# Designing a minibinder for a Bacteroidota helix-turn-helix regulator

The surface covered by the binder was a stretch of helices bordered by a strand and a loop rich in lysine and arginine, so it offered both nonpolar patches and charged partners. It belonged to a helix-turn-helix transcriptional regulator from Bacteroidota, and the sequence used may be one domain of that protein. None of these binders was made or assayed, and all structures and binding effects were computed.

Target sequence: MSAQLGNLEETILLLILILKDDDAYGVSIADAYLEKMNKTISIPAVHTVLKRLEDKGLVKSVLGDASPVRGGKRKRIYTVSKLGLSALNESKESRMMLWNMVPATSILK

Starting binder, 90 residues: SEERIRRKLELLQEIARYIARRYGRRYYYFFYYYYYYAYFGSAAGYAAYQRLLQLYGQNPEAAKEEMDDAFDELFDDEELRKLLEELLDV

Structure prediction before any mutation:
């Protein structure tokens, strides 16, 4: 499989990185998506994408601390793997290369 | 199209019934009306979702945490993952 990311996959990887010192889990990722993208994403959609990313090795996860708000259940906290960072960098570089090829006359109008 | 919308509704109902059988009836109504609102933009769907939160004594933040717990657990269920991938088109 190439290192090409779907749009939603790329966005969720970036949101996990944006949440770095805060726990990145289904709720916080969905909240960050709304805050940063001005669009809603459902918690099941976040989990579907997270599982796909995990299957591809682009994220890792651990169980966090128990919380009374969750009835003692633990959040699953996600981080971007080294492979995930590589995929993000490749996506960014490809996009930047194409932008650099856009003629100035197309932009300056 | 009308056919694409009907297919999505049938799939939503199938998933909601599956969740209700395996994980609890409260998730059936919660999931169904949340996703009806999310997919079809219905003010009636949103209002129904809000009423269900009140009936179950939950605020929106607590409901999010409960849903996160449920779907973290559900993702070991390969059949559900396949259905959700088809519904969510992601």
């Amino acid at each position: 499989m190439s290192a090409q990311l779907g749009n939603l996959e790329e966005t969720i990887l970036l949101l996990i990185l944006i949440l770095k010192d805060d726990d990145a889990y289904g709720v916080s990722i969905a909240d960050a998506y709304l805050e940063k993208m001005n669009k809603t994403i459902s918690i099941p959609a976040v989990h579907t994408v997270l599982k796909r990313l995990e299957d591809k090795g682009l994220v890792k996860s651990v169980l966090g601390d128990a919380s009374p708000v969750r009835g003692g259940k633990r959040k699953r906290i996600y981080t971007v793997s080294k492979l995930g960072l590589s995929a993000l960098n490749e996506s960014k570089e490809s996009r930047m290369m194409l932008w650099n090829m856009v003629p100035a006359t197309s932009i300056l109008k | 199209s009308e056919e694409r919308i009907r297919r999505k509704l049938e799939l939503l109902q199938e998933i909601a019934r599956y969740i209700a059988r395996r994980y609890g009836r409260r998730y059936y109504y919660f999931f169904y009306y949340y996703y009806y609102y999310a997919y079809f933009g219905s003010a009636a769907g949103y209002a129904a979702y809000q009423r269900l939160l009140q009936l179950y004594g939950q605020n929106p933040e607590a409901a999010k945490e409960e849903m996160d717990d449920a779907f973290d657990e559900l993702f070991d269920d390969e059949e559900l993952r396949k259905l959700l991938e088809e519904l969510l088109d992601v």

The binder's fourth helix lay across target Val27, Ile43, Pro44 and His47 and reached the basic loop, while its fifth lay near target Thr48 and Lys51. All edits below were to the binder. Each variant was compared with the parent sequence, meaning the best design up to that point.

Variant 1 had serine in place of Gln58, glutamate in place of Phe75, aspartate in place of Glu85 and glutamate in place of Leu88. Gln58, in a loop, had no lasting contact. Phe75 had rested on target His47 and Thr48, Glu85 on Thr48, and Leu88 on Pro44 and Ala45. For this binder, the edits hindered predicted binding, and no reliable complex emerged. Charging two hydrophobic contact positions was a plausible cause, though no edit was isolated.

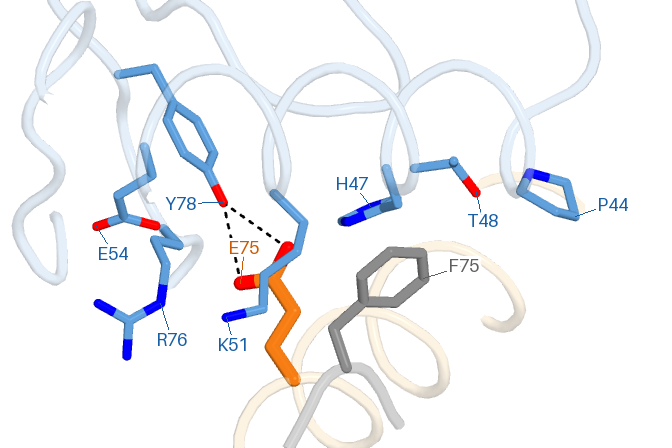
Glutamate in place of Phe75 near target His47, Thr48 and Lys51, with the old side chain gray, the new one orange and target residues blue. In every panel, a dashed line is a polar contact in that particular model; some don't hold up in repeat predictions, and the text doesn't count them.

Variant 2 had phenylalanine in place of Asp68 and glutamate in place of Asp69, both in helix 4. Asp68 had hydrogen-bonded to the target's Gly26 backbone and His47, touched Tyr25 and Val27, and formed a salt bridge with Arg70. Asp69 had met target Arg70 and Lys73. The takeaway was that predicted binding deteriorated sharply. The binder could not be placed with confidence, perhaps because a bulky ring could not replace the hydrogen bonds of Asp68.

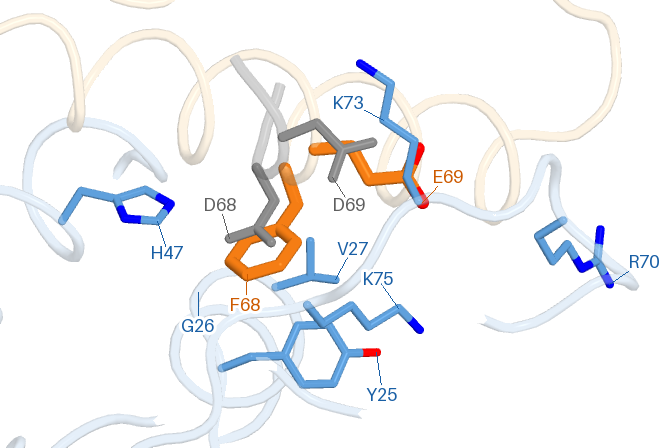
Phenylalanine in place of Asp68 and glutamate in place of Asp69, near target Gly26, His47, Arg70 and Lys73.

Variant 3 had leucine in place of Tyr34, a helix 2 residue that had leaned on target Ser42. With this edit included, the binder was expected to outbind the parent sequence, and it became the new parent. Leucine made no lasting contact, while binder Tyr33 replaced Tyr35 against target Pro44. The benefit may have come from helix 2 settling differently.

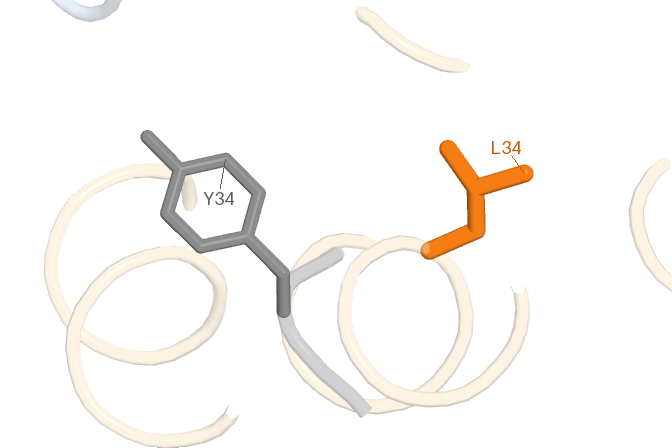
Leucine in place of Tyr34, with the old binder laid onto the new pose and no target residue close enough to draw.

Variant 4 had lysine in place of Glu65 in helix 4. The glutamate had hydrogen-bonded to target Tyr25, lain against Arg70 and formed a salt bridge with Lys75. This edit severely hindered predicted binding and left no trustworthy pose. The target's basic loop probably repelled the added positive charge.

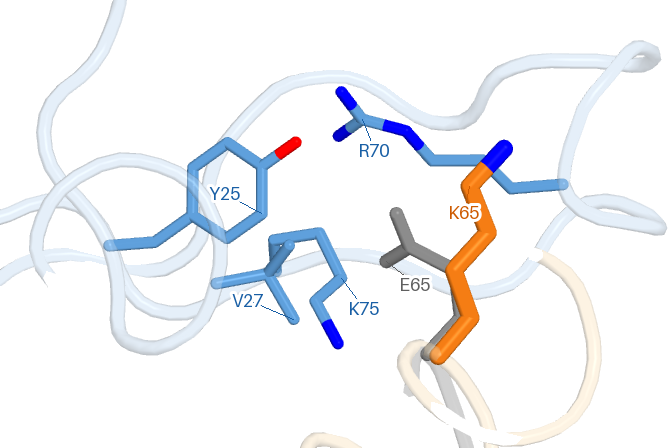
Lysine in place of Glu65, near target Tyr25, Arg70 and Lys75.

Variant 5 had glutamate in place of Tyr46, tyrosine in place of Arg51, arginine in place of Lys64 and proline in place of Glu78. Only Lys64, in helix 4, had held the target, touching Val27 and pairing with Asp31. The upshot was that modelled binding improved, and all four edits were carried forward. Arg64 kept the salt bridge and lay against target Ile43, while binder Asp69 regained a bridge to target Arg70. Arginine's broad charged tip may have suited the site, but the three noncontacting edits could also have contributed.

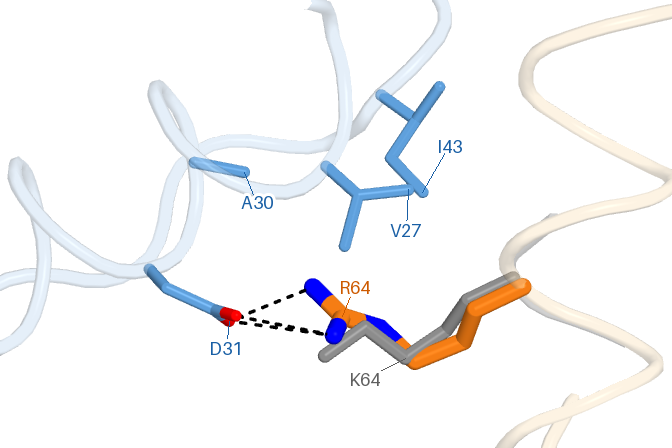
Arginine in place of Lys64, near target Val27, Asp31 and Ile43.

Variant 6 had leucine in place of Tyr36, tyrosine in place of Glu46, lysine in place of Arg64 and glutamate in place of Leu88. The first two positions had no regular partner. Arg64 had engaged target Asp31 and Ile43, and Leu88, in helix 5, had covered Pro44. With these edits, the binder was expected to underperform the parent sequence. Lys64 still reached target Asp31, but Glu88 left Pro44 for Ala45 and Thr48, and salt bridges to Arg70 disappeared. Losing nonpolar cover on the proline may have been part of the cost.

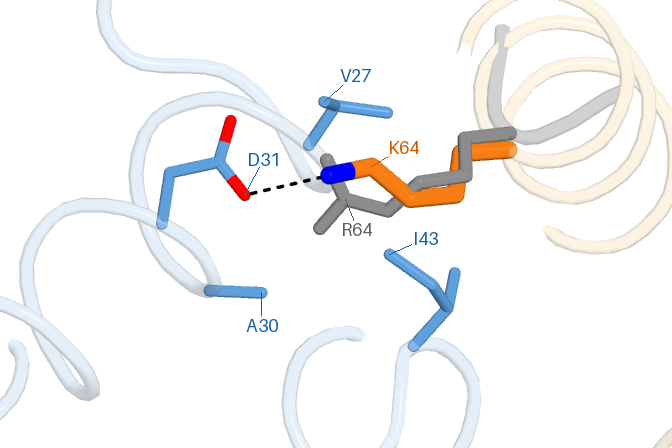
Lysine in place of Arg64, near target Val27, Asp31 and Ile43.

Variant 7 had leucine in place of Tyr33, glutamine in place of Ala43, isoleucine in place of Arg64 and lysine in place of Phe71. Tyr33 had touched target Ser42 and Pro44, Ala43 had grazed Thr40, Arg64 had met Asp31 and Ile43, and Phe71 had sat against Pro44 and His47. This combination greatly hindered predicted binding, with no dependable placement. Removing a salt bridge and two aromatic contacts together probably stripped away too much.

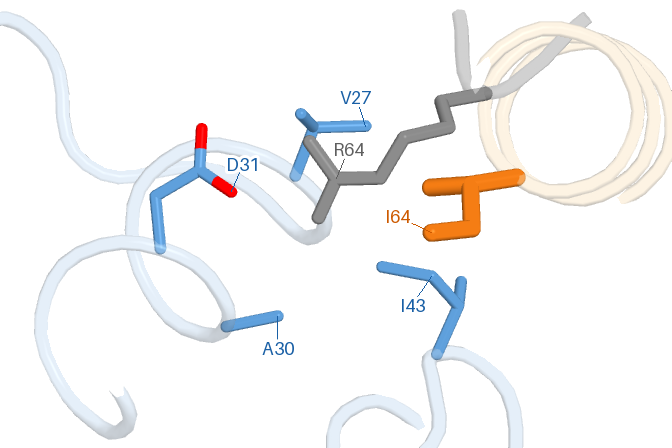
Isoleucine in place of Arg64, near target Val27, Asp31 and Ile43.

Variant 8 had serine in place of Gly57, aspartate in place of Asn59, lysine in place of Arg64 and glutamate in place of Leu88. The first two were loop residues without stable contacts. Arg64 had met target Asp31 and Ile43, and Leu88 had met Pro44. The result was that predicted binding deteriorated. Glu88 only brushed target Thr48, and the bridges to Arg70 again vanished. The edits shared with variant 6 were the likely culprits, though their effects could not be separated.

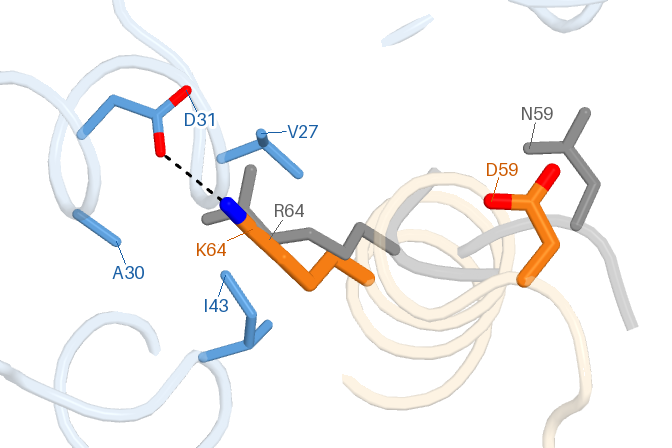
Lysine in place of Arg64 and aspartate in place of Asn59, with target Val27, Asp31 and Ile43.

Variant 9 had aspartate in place of Glu73 and glutamate in place of Arg81. Glu73 had no consistent partner, whereas Arg81, in helix 5, had lain against target Lys51 and paired with Asp55. Carrying these edits, the binder was predicted to fall short of the parent sequence. Asp73 paired with target Lys73 and Glu81 with Lys51, but Glu81 also sat near Asp55, and binder Asp76 lost its own bridge to Lys51. The new pairs apparently did not repay the repulsion and lost contacts.

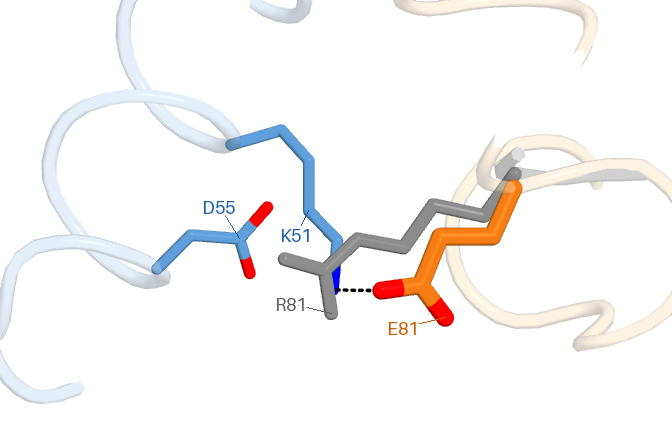
Glutamate in place of Arg81 near target Lys51 and Asp55, with the old binder laid onto the new pose.

Variant 10 had glutamine in place of Tyr33 and valine in place of Glu65. Tyr33 had rested on target Ser42 and Pro44, while Glu65 had bonded to Tyr25 and Arg70. For this binder, the pair hindered modelled binding. Gln33 scarcely reached target Pro44, and Val65 touched Arg70 without any charge to complement it. Either loss could have mattered.

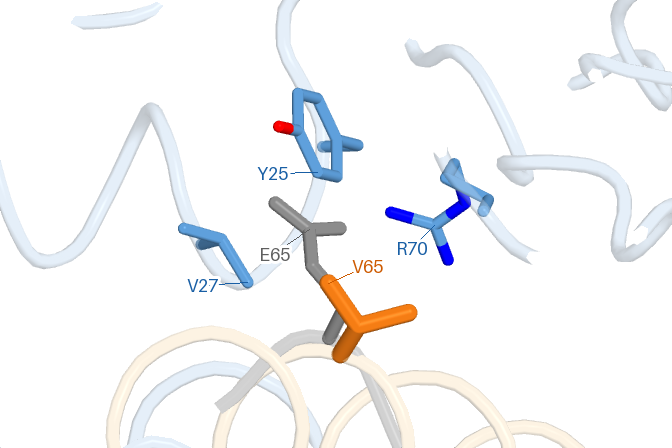
Valine in place of Glu65, near target Tyr25, Val27 and Arg70.

Variant 11 had lysine in place of Tyr37 and asparagine in place of Asp72. Tyr37, in helix 2, had touched target Ser42, and Asp72, in helix 4, had formed a salt bridge with Arg76 on the strand. The takeaway was a steep decline in predicted binding. Lys37 found no partner, and Asn72 only skimmed target His47, Arg70 and Arg76. Asparagine kept aspartate's size but not its charge, which may have mattered even though binder Asp76 picked up target Arg76.

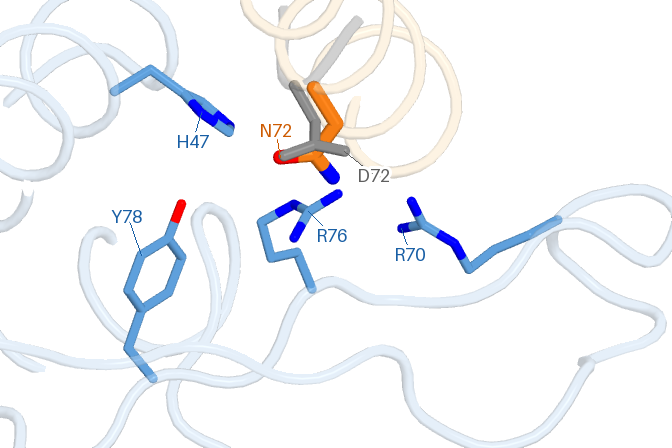
Asparagine in place of Asp72, near target His47, Arg70 and Arg76.

Variant 12 had glutamate in place of Asp69, which had paired with target Arg70 and touched Lys73. With this edit included, the binder was expected to track the parent sequence closely, and the parent was kept. Glu69 paired with target Lys73 instead, apparently an even trade. That tolerance pointed to position 68 as the likelier trouble in variant 2.

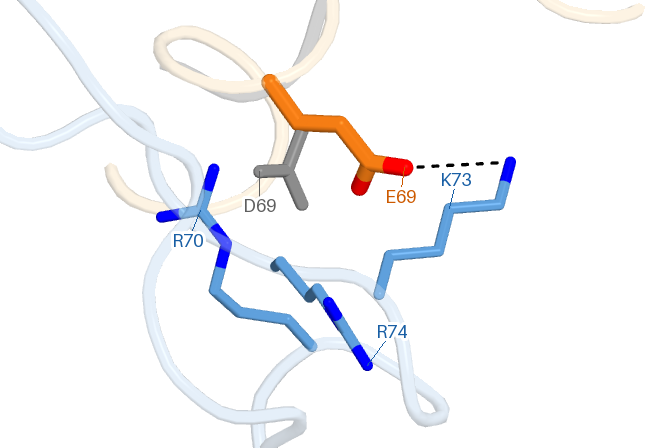
Glutamate in place of Asp69, near target Arg70, Lys73 and Arg74.

Variant 13 had glutamate in place of Arg26, serine in place of Ala43, aspartate in place of Phe71 and serine in place of Asp72. Arg26 had sat near the like-charged target Lys73, and Ala43 had grazed Thr40. Phe71 had covered target Pro44 and His47, and Asp72 had held Arg76. Together the edits hindered predicted binding. The binder shifted, and none of the new residues kept a lasting contact. Losing two neighboring anchors probably outweighed any relief of repulsion.

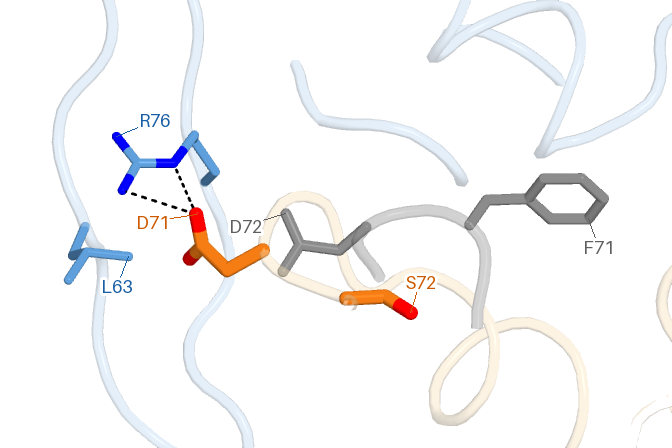
Aspartate in place of Phe71 and serine in place of Asp72, with target Leu63 and Arg76 and the old binder laid onto the new pose.

Variant 14 had isoleucine in place of Asp68, which had touched target Tyr25 and Val27 and bonded to the Gly26 backbone, His47 and Arg70. The upshot was that modelled binding deteriorated drastically, leaving no credible pose. This single edit isolated position 68. As with phenylalanine, a nonpolar side chain presumably left the target's polar groups unsatisfied.

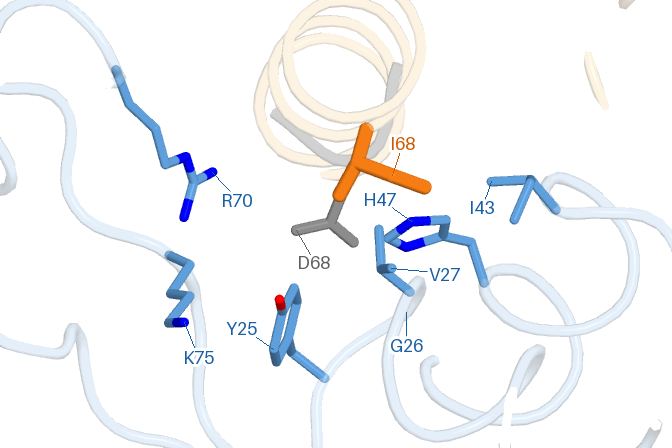
Isoleucine in place of Asp68, near target Gly26, Val27, His47 and Arg70.

Variant 15 had phenylalanine in place of Glu65 and aspartate in place of Arg81. Glu65 had bonded to target Tyr25 and Arg70, and Arg81 had touched Lys51 and paired with Asp55. With both included, the binder was predicted to trail the parent sequence badly. Phe65 lay on target Val27 and Arg70, while Asp81 paired with Lys51 but sat near Asp55. Binder Asp68 lost its bond to target Gly26, and Asp72 its bridge to Arg76, suggesting that the disturbance had spread along helix 4.

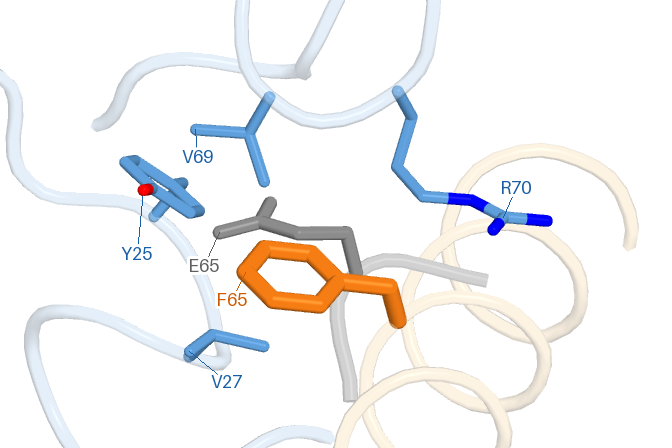
Phenylalanine in place of Glu65, near target Tyr25, Val27 and Arg70.

Variant 16 had glutamate in place of both Arg64 and Asp69. Arg64 had met target Asp31 and Ile43, and Asp69 had met Arg70 and Lys73. For this binder, the edits hindered predicted binding. Glu69 again paired with target Lys73, and Glu64 still touched Ile43 but faced the like charge of Asp31. Since Glu69 alone had been neutral, the charge reversal at 64 was the probable cause.

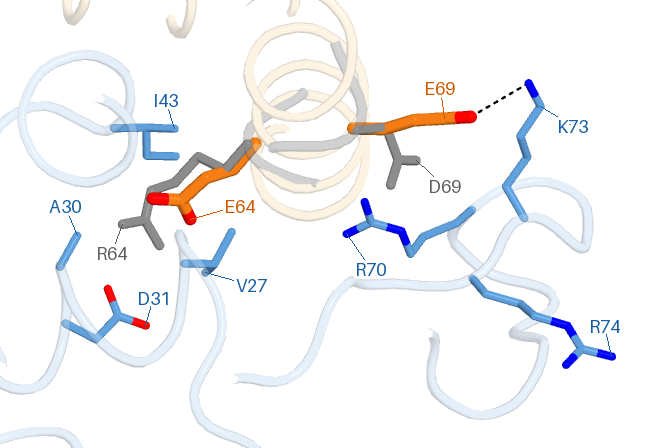
Glutamate in place of Arg64 and Asp69, with target Asp31, Ile43, Arg70 and Lys73.

Variant 17 had isoleucine in place of Ala38 and aspartate in place of Glu65. Ala38, in helix 2, had no regular partner, and Glu65 had bonded to target Tyr25 and Arg70. The result was that predicted binding improved, and both edits entered the parent sequence. Asp65 engaged target Lys75 through a salt bridge and a backbone hydrogen bond, and binder Asp68 settled against target Gly26. The shorter acid may have fitted the loop better, although Ile38 could have helped without touching the target.

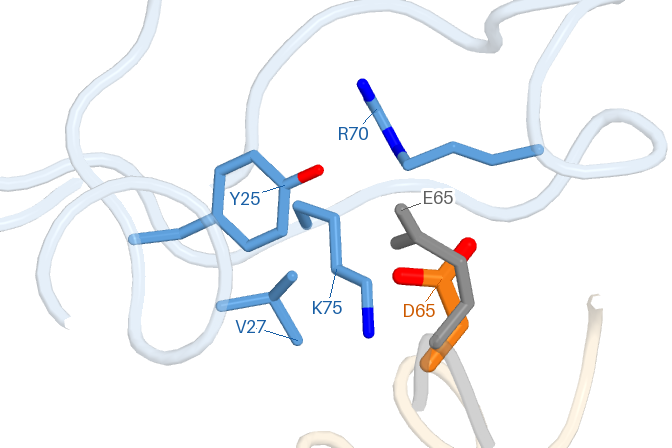
Aspartate in place of Glu65, near target Tyr25, Arg70 and Lys75.

Variant 18 had arginine in place of Glu61 and asparagine in place of Asp72, both in helix 4. Glu61 had no lasting contact, while Asp72 had paired with target Arg76. With these edits, the binder was expected to fall far below the parent sequence. Arg61 found no partner, Asn72 merely brushed target His47 and Arg76, and binder Asp65 left target Lys75 for Arg70. The echo of variant 11 suggested that the charge at 72 mattered, though asparagine was never tried alone.

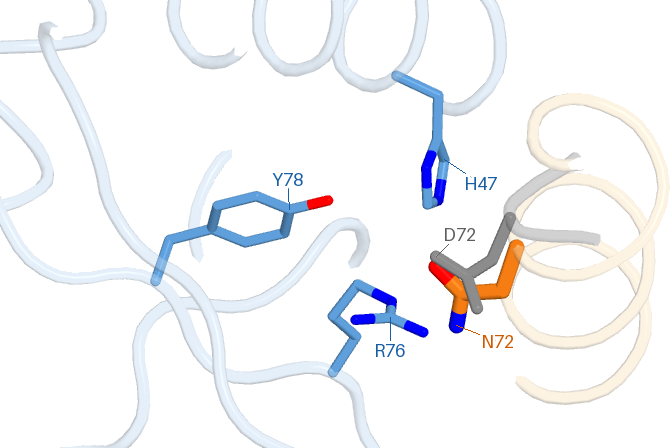
Asparagine in place of Asp72, near target His47, Arg76 and Tyr78.

The best design overall was variant 17, which also carried the edits of variants 3 and 5. It was predicted to bind far better than the starting binder, with a confidently modelled interface.

Final binder: SEERIRRKLELLQEIARYIARRYGRRYYYFFYYLYYYIYFGSAAGEAAYQYLLQLYGQNPEAARDEMDDAFDELFDDPELRKLLEELLDV

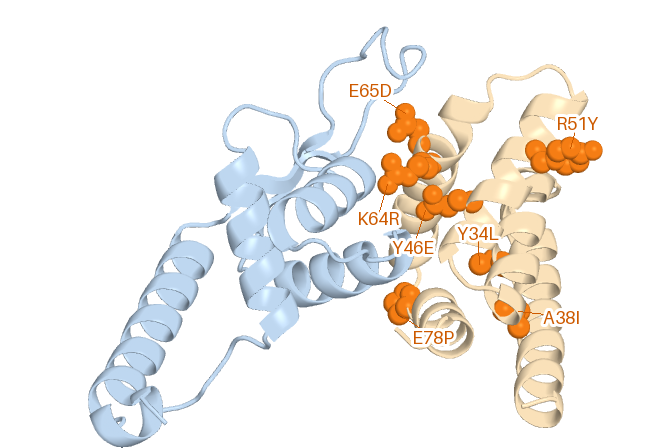
The whole final complex, with the target pale blue, the binder pale orange and side chains that differ from the start as orange spheres.

The predictions favored a row of acids along the binder's fourth helix. Asp68 hydrogen-bonded to the target's Gly26 backbone and His47, Asp65 held Lys75, and Asp72 held Arg76. Position 69, facing target Lys73, accepted either acid. Positive side chains were favored on the flanks, with binder Arg64 against target Asp31 and Arg81 against Asp55. Between them, the models favored large hydrophobic residues, with binder Phe71, Phe75 and Leu88 covering target Pro44, His47 and Thr48, and Tyr37 also resting on Pro44.

The clearest edits to avoid, each predicted to be costly by itself, were a nonpolar residue at binder position 68 and a positive one at 65. Evidence from combined edits also argued against removing the acid at 65 or 72, placing an acid at 64 or 81, and charging positions 71, 75 or 88.